A tryptophan on a strand stands out in this binding site, on a peptidase inhibitor family I36 protein from Saccharothrix.

Target sequence: MKAVRTALCAVFAVLALTASTASTAHASAAPEPTCAVLAPYDFECVFVGVVKGRVFLDPVAQRATTQVYLGHSLFGWQKVAEATWPRSRVQAATCGTAFNHTACLYTDFNWSERFVSLRATYDEREIGNWRFTW

The starting minibinder, 71 residues long: NPPPPPPPRPPGMSLERYRRVMRKLYEMRATIKALYERIMRLPEGERSREEVELLGRLIDEWMNLQVDAFA

Co-folded model of the target and the binder:
């Protein structure tokens, strides 16, 4: 089980931002999502309490499944989208609309380097990102 | 299906602001639940359109407050 918590652009921040330490305050560092490896090849992130993304890898079948949930105040996590992707899919978007809101999970898969990067949006607003390794 | 867990406090948010946001989220959910229960006591055809619309707006505001405060 390997999880690499990658602060957004940490390596690039050192290289690209040495001269721009005055990054705008209103651009405040996006909060880290709450992420976990639930089981081998089963990854989950909760973004600001309103979007949950899950990624399941099946290395035998060489496929990935992505799921997106919206957090309902009364009814809890409601799945609003699910899709399955072959190993050849590098970039995928999984989007669902419910309760007048749209949640998307954007995934970048790299099977050869064994990582997946997740980025989530709520009504087209980016609300966090994370990277898992396996 | 339990409601989503509350977000953890971000490093840049003061404890006072975090508590204030969390109290508001809790109070809004309590209001949402009470309104939902009141509406659901009536048969579907007897439910107030205004209360159903208010319930929807409160749920929207509850979601948006989390995004606005923590994203």
């Amino acid at each position: 089980m390997k999880a690499v918590r990658t602060a957004l652009c940490a390596v690039f921040a050192v290289l690209a931002l040495t001269a721009s330490t005055a990054s705008t305050a209103h651009a405040s560092a996006a909060p880290e999502p709450t992420c976990a490896v639930l089981a081998p090849y089963d990854f989950e992130c909760v973004f600001v309490g309103v979007v949950k993304g899950r990624v399941f890898l099946d290395p035998v079948a060489q496929r990935a499944t992505t799921q997106v949930y919206l957090g309902h105040s009364l009814f809890g996590w409601q799945k609003v989208a699910e899709a399955t992707w072959p190993r050849s899919r590098v970039q995928a978007a999984t989007c669902g609309t419910a309760f007048n809101h749209t949640a998307c999970l954007y995934t970048d898969f790299n099977w050869s380097e064994r990582f997946v990067s997740l980025r989530a949006t709520y009504d087209e607003r980016e609300i966090g990102n994370w990277r898992f390794t396996w | 299906n339990p409601p989503p867990p509350p977000p953890p406090r971000p490093p840049g948010m003061s404890l006072e602001r975090y508590r204030r946001v969390m109290r508001k989220l809790y109070e809004m959910r309590a209001t949402i639940k009470a309104l939902y229960e009141r509406i659901m006591r009536l048969p579907e055809g007897e439910r107030s359109r205004e209360e159903v619309e208010l319930l929807g707006r409160l749920i929207d505001e509850w979601m948006n407050l989390q995004v606005d405060a923590f994203a």

Every structure here is predicted, and every binding outcome is computed from those models rather than measured. At the start, the binder's proline-rich opening loop lies along target W77 and V48, helix 1 meets target S73 to F75, and helix 2 covers target V50, H72, H101, Y122 and R125. Each trial edits the best binder so far, called the reference.

What would you expect from N1->T, K33->E and Y36->H together?

Weaker predicted binding. Binder N1 hydrogen-bonds to the backbone of target F75 and W77, whereas threonine only grazes them. In helix 1, H36 keeps target L74 but loses F75, and position 33 remains marginal. Binder R29 also loses its bond to target S73. No single edit can be blamed.

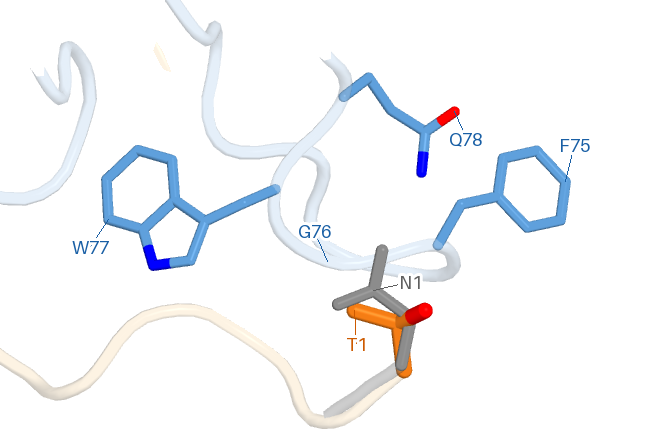
N1->T beside target F75, G76, W77 and Q78, with the old side chain gray, the new one orange and target residues blue. Only one of the repeated predictions is pictured each time, with dashes for its possible hydrogen bonds; the text goes by what most predictions agree on, which may be fewer bonds.

Does D60->E enhance affinity, reduce it or leave it alone?

It enhances predicted affinity and becomes the reference. In helix 2, aspartate hydrogen-bonds to target H101. Glutamate bonds to H101 through its own backbone and rests against both N100 and H101, while binder M63 gains target F99. The extra methylene probably allows fuller packing.

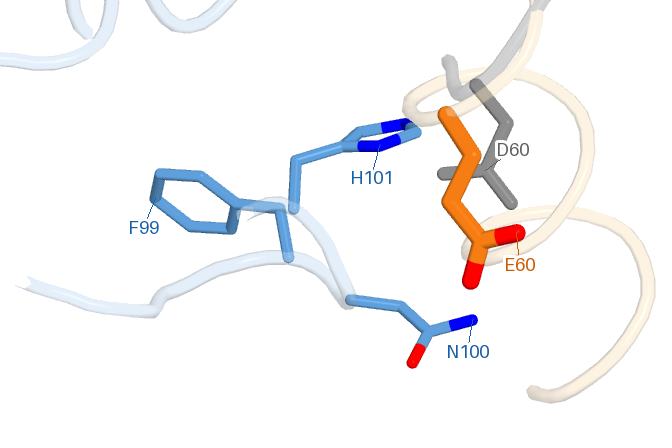
D60->E beside target F99, N100 and H101.

Does W62->Q make the binder stickier?

Yes, in the model, and the edit is carried forward. Tryptophan in helix 2 leans on target S73; glutamine instead touches and hydrogen-bonds to target H72. The binder shifts, bringing its P4 to target H72 and its P5 to target V46, although its N1 loosens. A slimmer, polar side chain may seat the helix better.

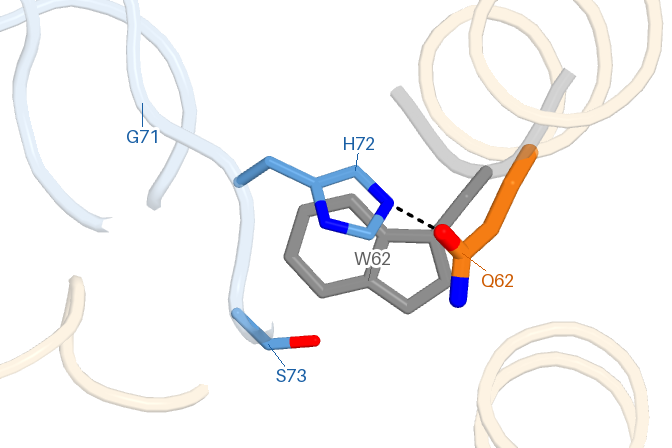
W62->Q beside target G71, H72 and S73.

How does V67->E stack up against the reference?

Far behind in predicted binding. Valine in helix 2 nestles among target V50, Y122 and R125. With glutamate the binder cannot be placed reliably, so its contacts are unknown. Burying a charge here probably costs more than the nearby arginine can repay.

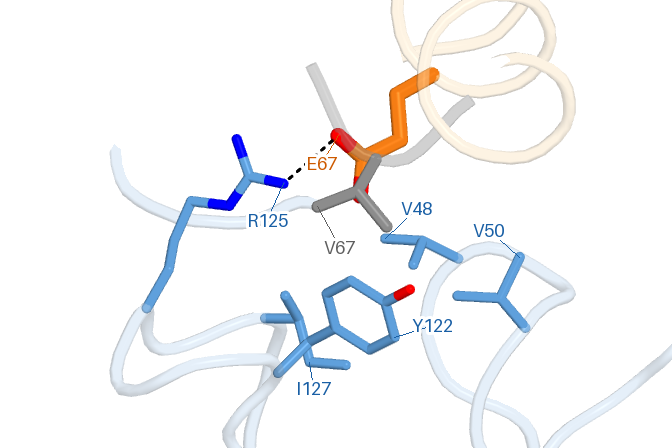
V67->E among target V48, V50, Y122, R125 and I127.

Is V67->M worth pursuing?

No, computed binding is far worse. Methionine keeps target V50 and Y122 and trades R125 for V48 and I127, but the binder moves and its N64 loses a hydrogen bond to target Y122. Though hydrophobic, the side chain seems too long for the space.

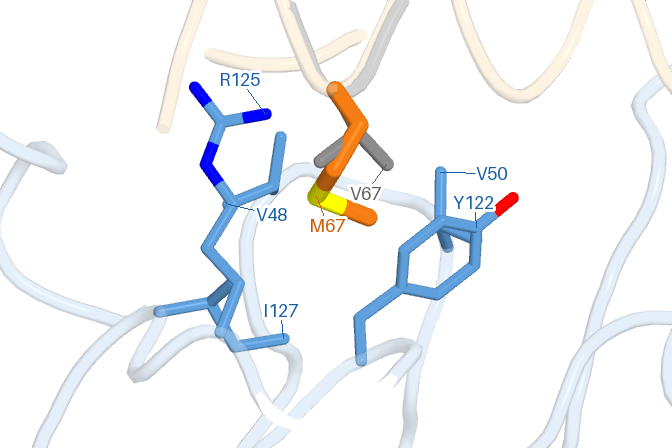
V67->M among target V48, V50, Y122, R125 and I127.

Would I regret ordering R29->K?

Not really: predicted binding is about the same, and the reference stands. Arginine in helix 1 hydrogen-bonds to target S73 and touches L74. Lysine touches both without the bond, suggesting that it contributes little.

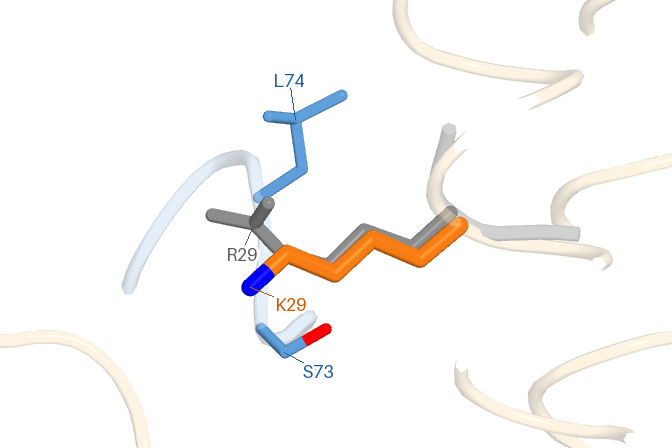
R29->K beside target S73 and L74.

What should we expect from P5->A, P8->A and A71->G?

Weaker binding, by prediction. In the opening loop, the alanines give up P5's contact with target V46 and P8's faint one with target T34. At the binder's other end, A71 rests on target I127, a contact lost along with its methyl group. Reduced packing and added flexibility could both contribute.

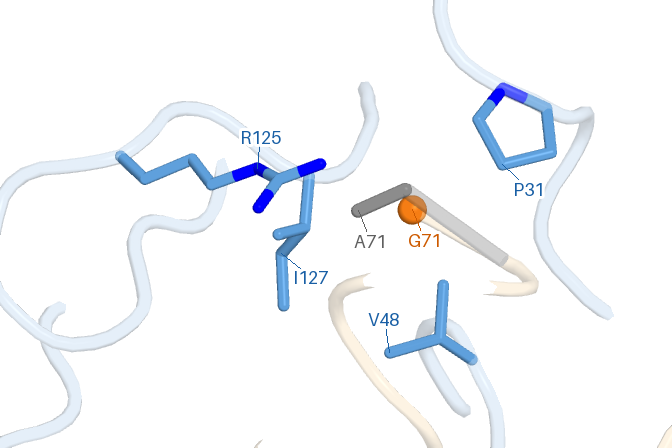
A71->G near target P31, V48, R125 and I127.

Is V67->T affinity-enhancing, affinity-reducing or neutral?

Strongly affinity-reducing in the model. Threonine keeps target Y122 but loses valine's contacts with V50 and R125. Because the two side chains are similar in size and shape, the likely trouble is a polar hydroxyl where a methyl belongs.

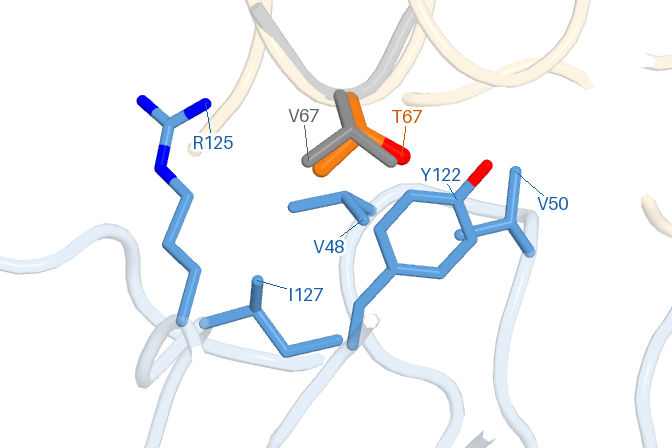
V67->T among target V48, V50, Y122, R125 and I127.

Does V67->I make the binder stickier?

No, it is predicted to be less sticky. Isoleucine retains target V50, Y122 and R125 and adds I127, so the contacts alone do not explain the decline. Even one extra carbon may crowd this spot.

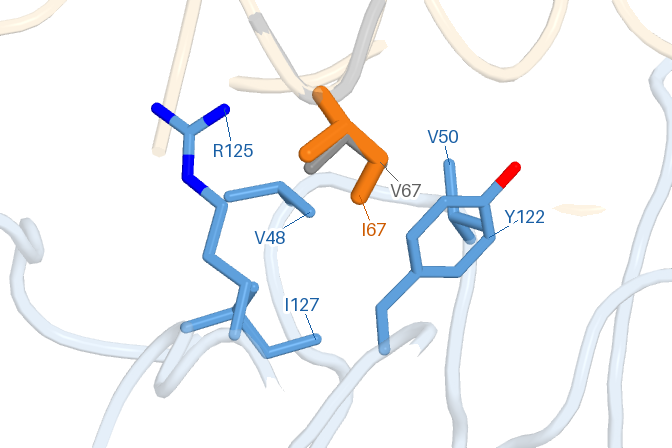
V67->I among target V48, V50, Y122, R125 and I127.

How does the combination of K33->L, M63->K and N64->T compare with the reference?

It falls far behind in predicted binding. In the reference, binder K33 touches target L74, M63 sits among target H72, F99, H101 and Y122, and N64 hydrogen-bonds to that tyrosine. The variant yields no trustworthy placement. Burying lysine's charge is a plausible cause, but the edits are not separated.

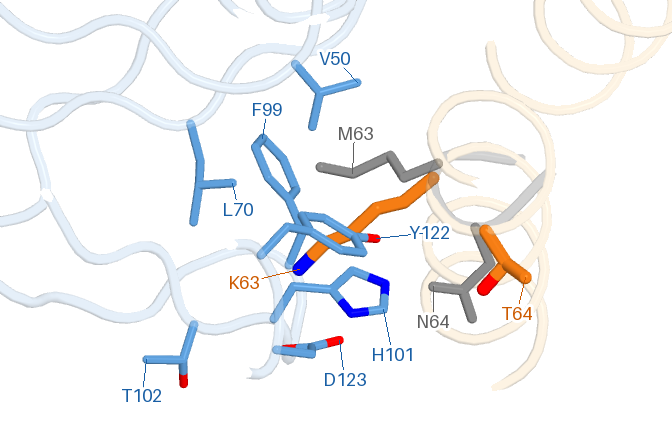
M63->K and N64->T, laid onto the earlier design's pose, near target V50, F99, H101 and Y122.

Is a variant with P3->K, I32->L and Y36->F worth pursuing?

Not for predicted binding, which is essentially unchanged. The binder shifts, and its loop position 3, formerly peripheral, hydrogen-bonds to the backbone of target L74. In helix 1, leucine largely loses isoleucine's packing against target H72, L74 and F75, while phenylalanine preserves tyrosine's contact with F75. Gains and losses may cancel.

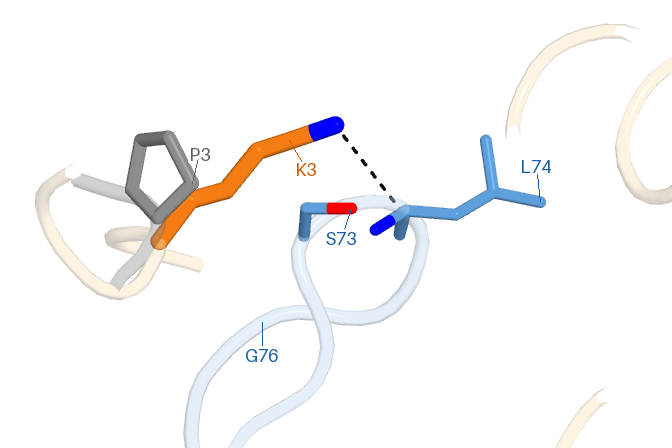
P3->K beside target S73, L74 and G76.

Is R29->H an edit I would regret ordering?

Not really, as modelled binding stays level; the reference keeps arginine. Histidine likewise hydrogen-bonds to target S73 and touches L74. Taken with the lysine result, this suggests a position that accepts varied polar side chains.

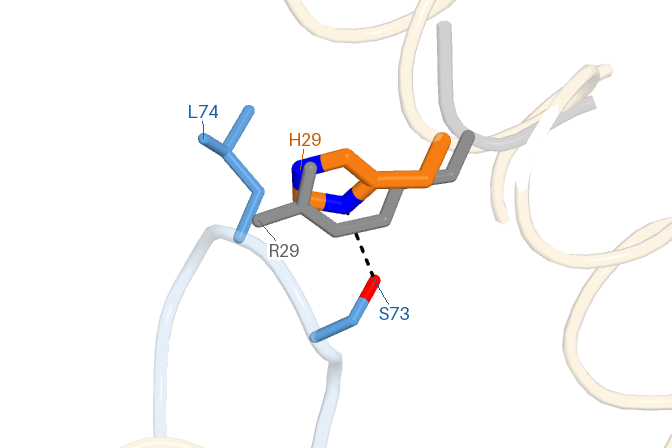
R29->H beside target S73 and L74.

What would you expect if I32->L, E60->R and V67->I were applied together?

Expect much weaker binding. Binder L32 again only brushes target H72 and L74. Arginine stays against target N100 and H101 but lacks the hydrogen bonds that glutamate makes to them. Isoleucine, again reaching target I127, is unfavorable alone, and the larger drop suggests an added cost from one or both of the other edits.

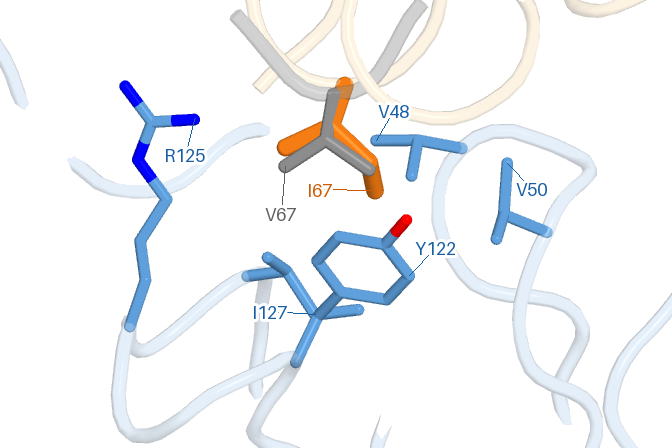
V67->I among target V48, V50, Y122, R125 and I127.

How would you categorise the effect of Q62->Y on affinity?

As a predicted reduction. Tyrosine gives up glutamine's hydrogen bond to target H72 and leans on S73, as the original tryptophan does. The binder shifts, and its opening loop loses target H72 and V46. Large aromatic rings seem to suit this position less well.

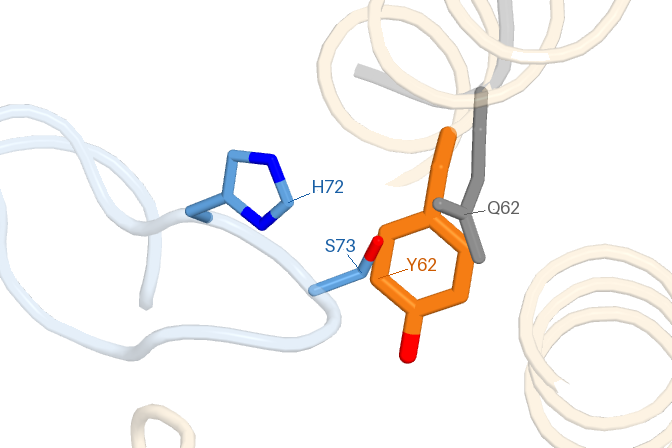
Q62->Y beside target H72 and S73.

Is the binder any stickier with P7->R?

No, it is modelled as far less sticky. Both side chains touch target V48, but binder P4 loses target G76 and binder P5 loses target V46. Those changes hardly account for so large a fall. Proline's rigid ring may help hold the opening loop in shape.

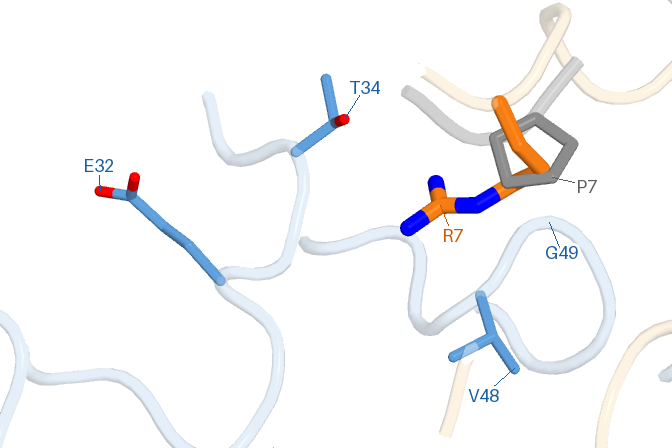
P7->R near target E32, T34, V48 and G49.

How do P5->D, K24->E and N64->D together stack up against the reference?

Ahead in predicted binding, and all three are kept. Binder D5 gives up proline's contact with target V46 and only skims G49. Position 24, in helix 1, has no lasting target contact either way. Binder D64 keeps asparagine's hydrogen bond to target Y122 and adds another through its own backbone, despite the nearby negative charge of target D123. The binder shifts, and its N1 regains target F75 and G76. The gain cannot be assigned to one edit.

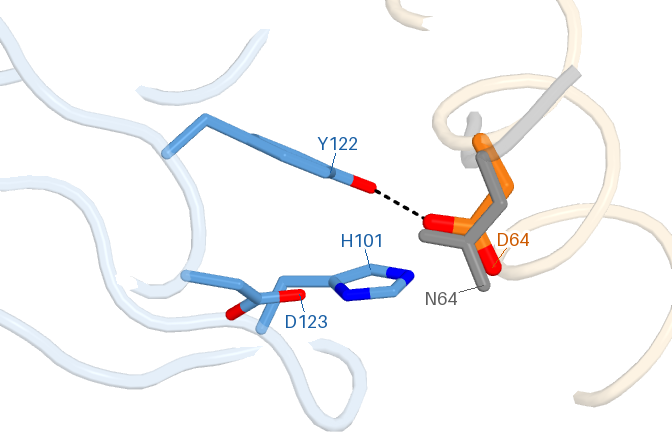
N64->D beside target H101, Y122 and D123.

Which design is best overall?

The one carrying D60->E, W62->Q, P5->D, K24->E and N64->D. It is predicted to bind far better than the start, with a confidently modelled interface.

Final sequence: NPPPDPPPRPPGMSLERYRRVMRELYEMRATIKALYERIMRLPEGERSREEVELLGRLIEEQMDLQVDAFA

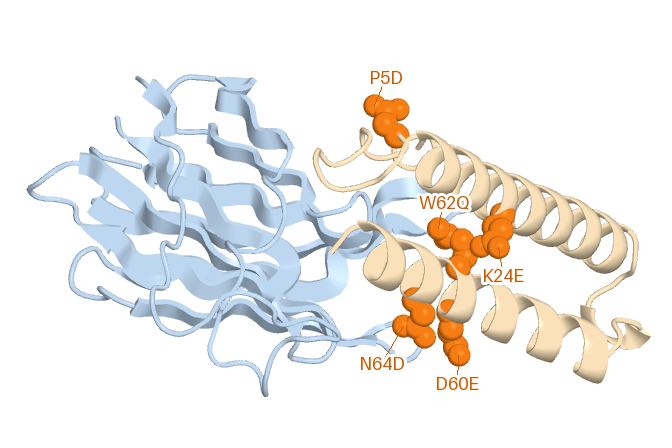
The whole final complex, with the target pale blue, the binder pale orange and side chains that differ from the start as orange spheres.

What does this target want from a binder?

The predictions favor a closely fitted helix 2. Binder position 67 wants small, nonpolar valine against target V50, Y122 and R125. Around it, binder M63, F70 and A71 supply hydrophobic packing, and D68 forms a salt bridge with target R125. Glutamate is favored at 60, beside target N100 and H101. Glutamine is favored at 62, although its bond to target H72 is not evident in the final interface. At 64, either asparagine or aspartate can hydrogen-bond to target Y122.

Elsewhere, the models favor binder P7 against target V48, and the best design keeps N1 bonded to the backbone of target F75 and W77. Binder I32 and Y36 cover the hydrophobic patch at target L74 and F75, while position 29 tolerates arginine, lysine or histidine. The predictions argue against charge, polarity or extra bulk at 67, large aromatics at 62, arginine at 7 and, less certainly, a buried charge at 63.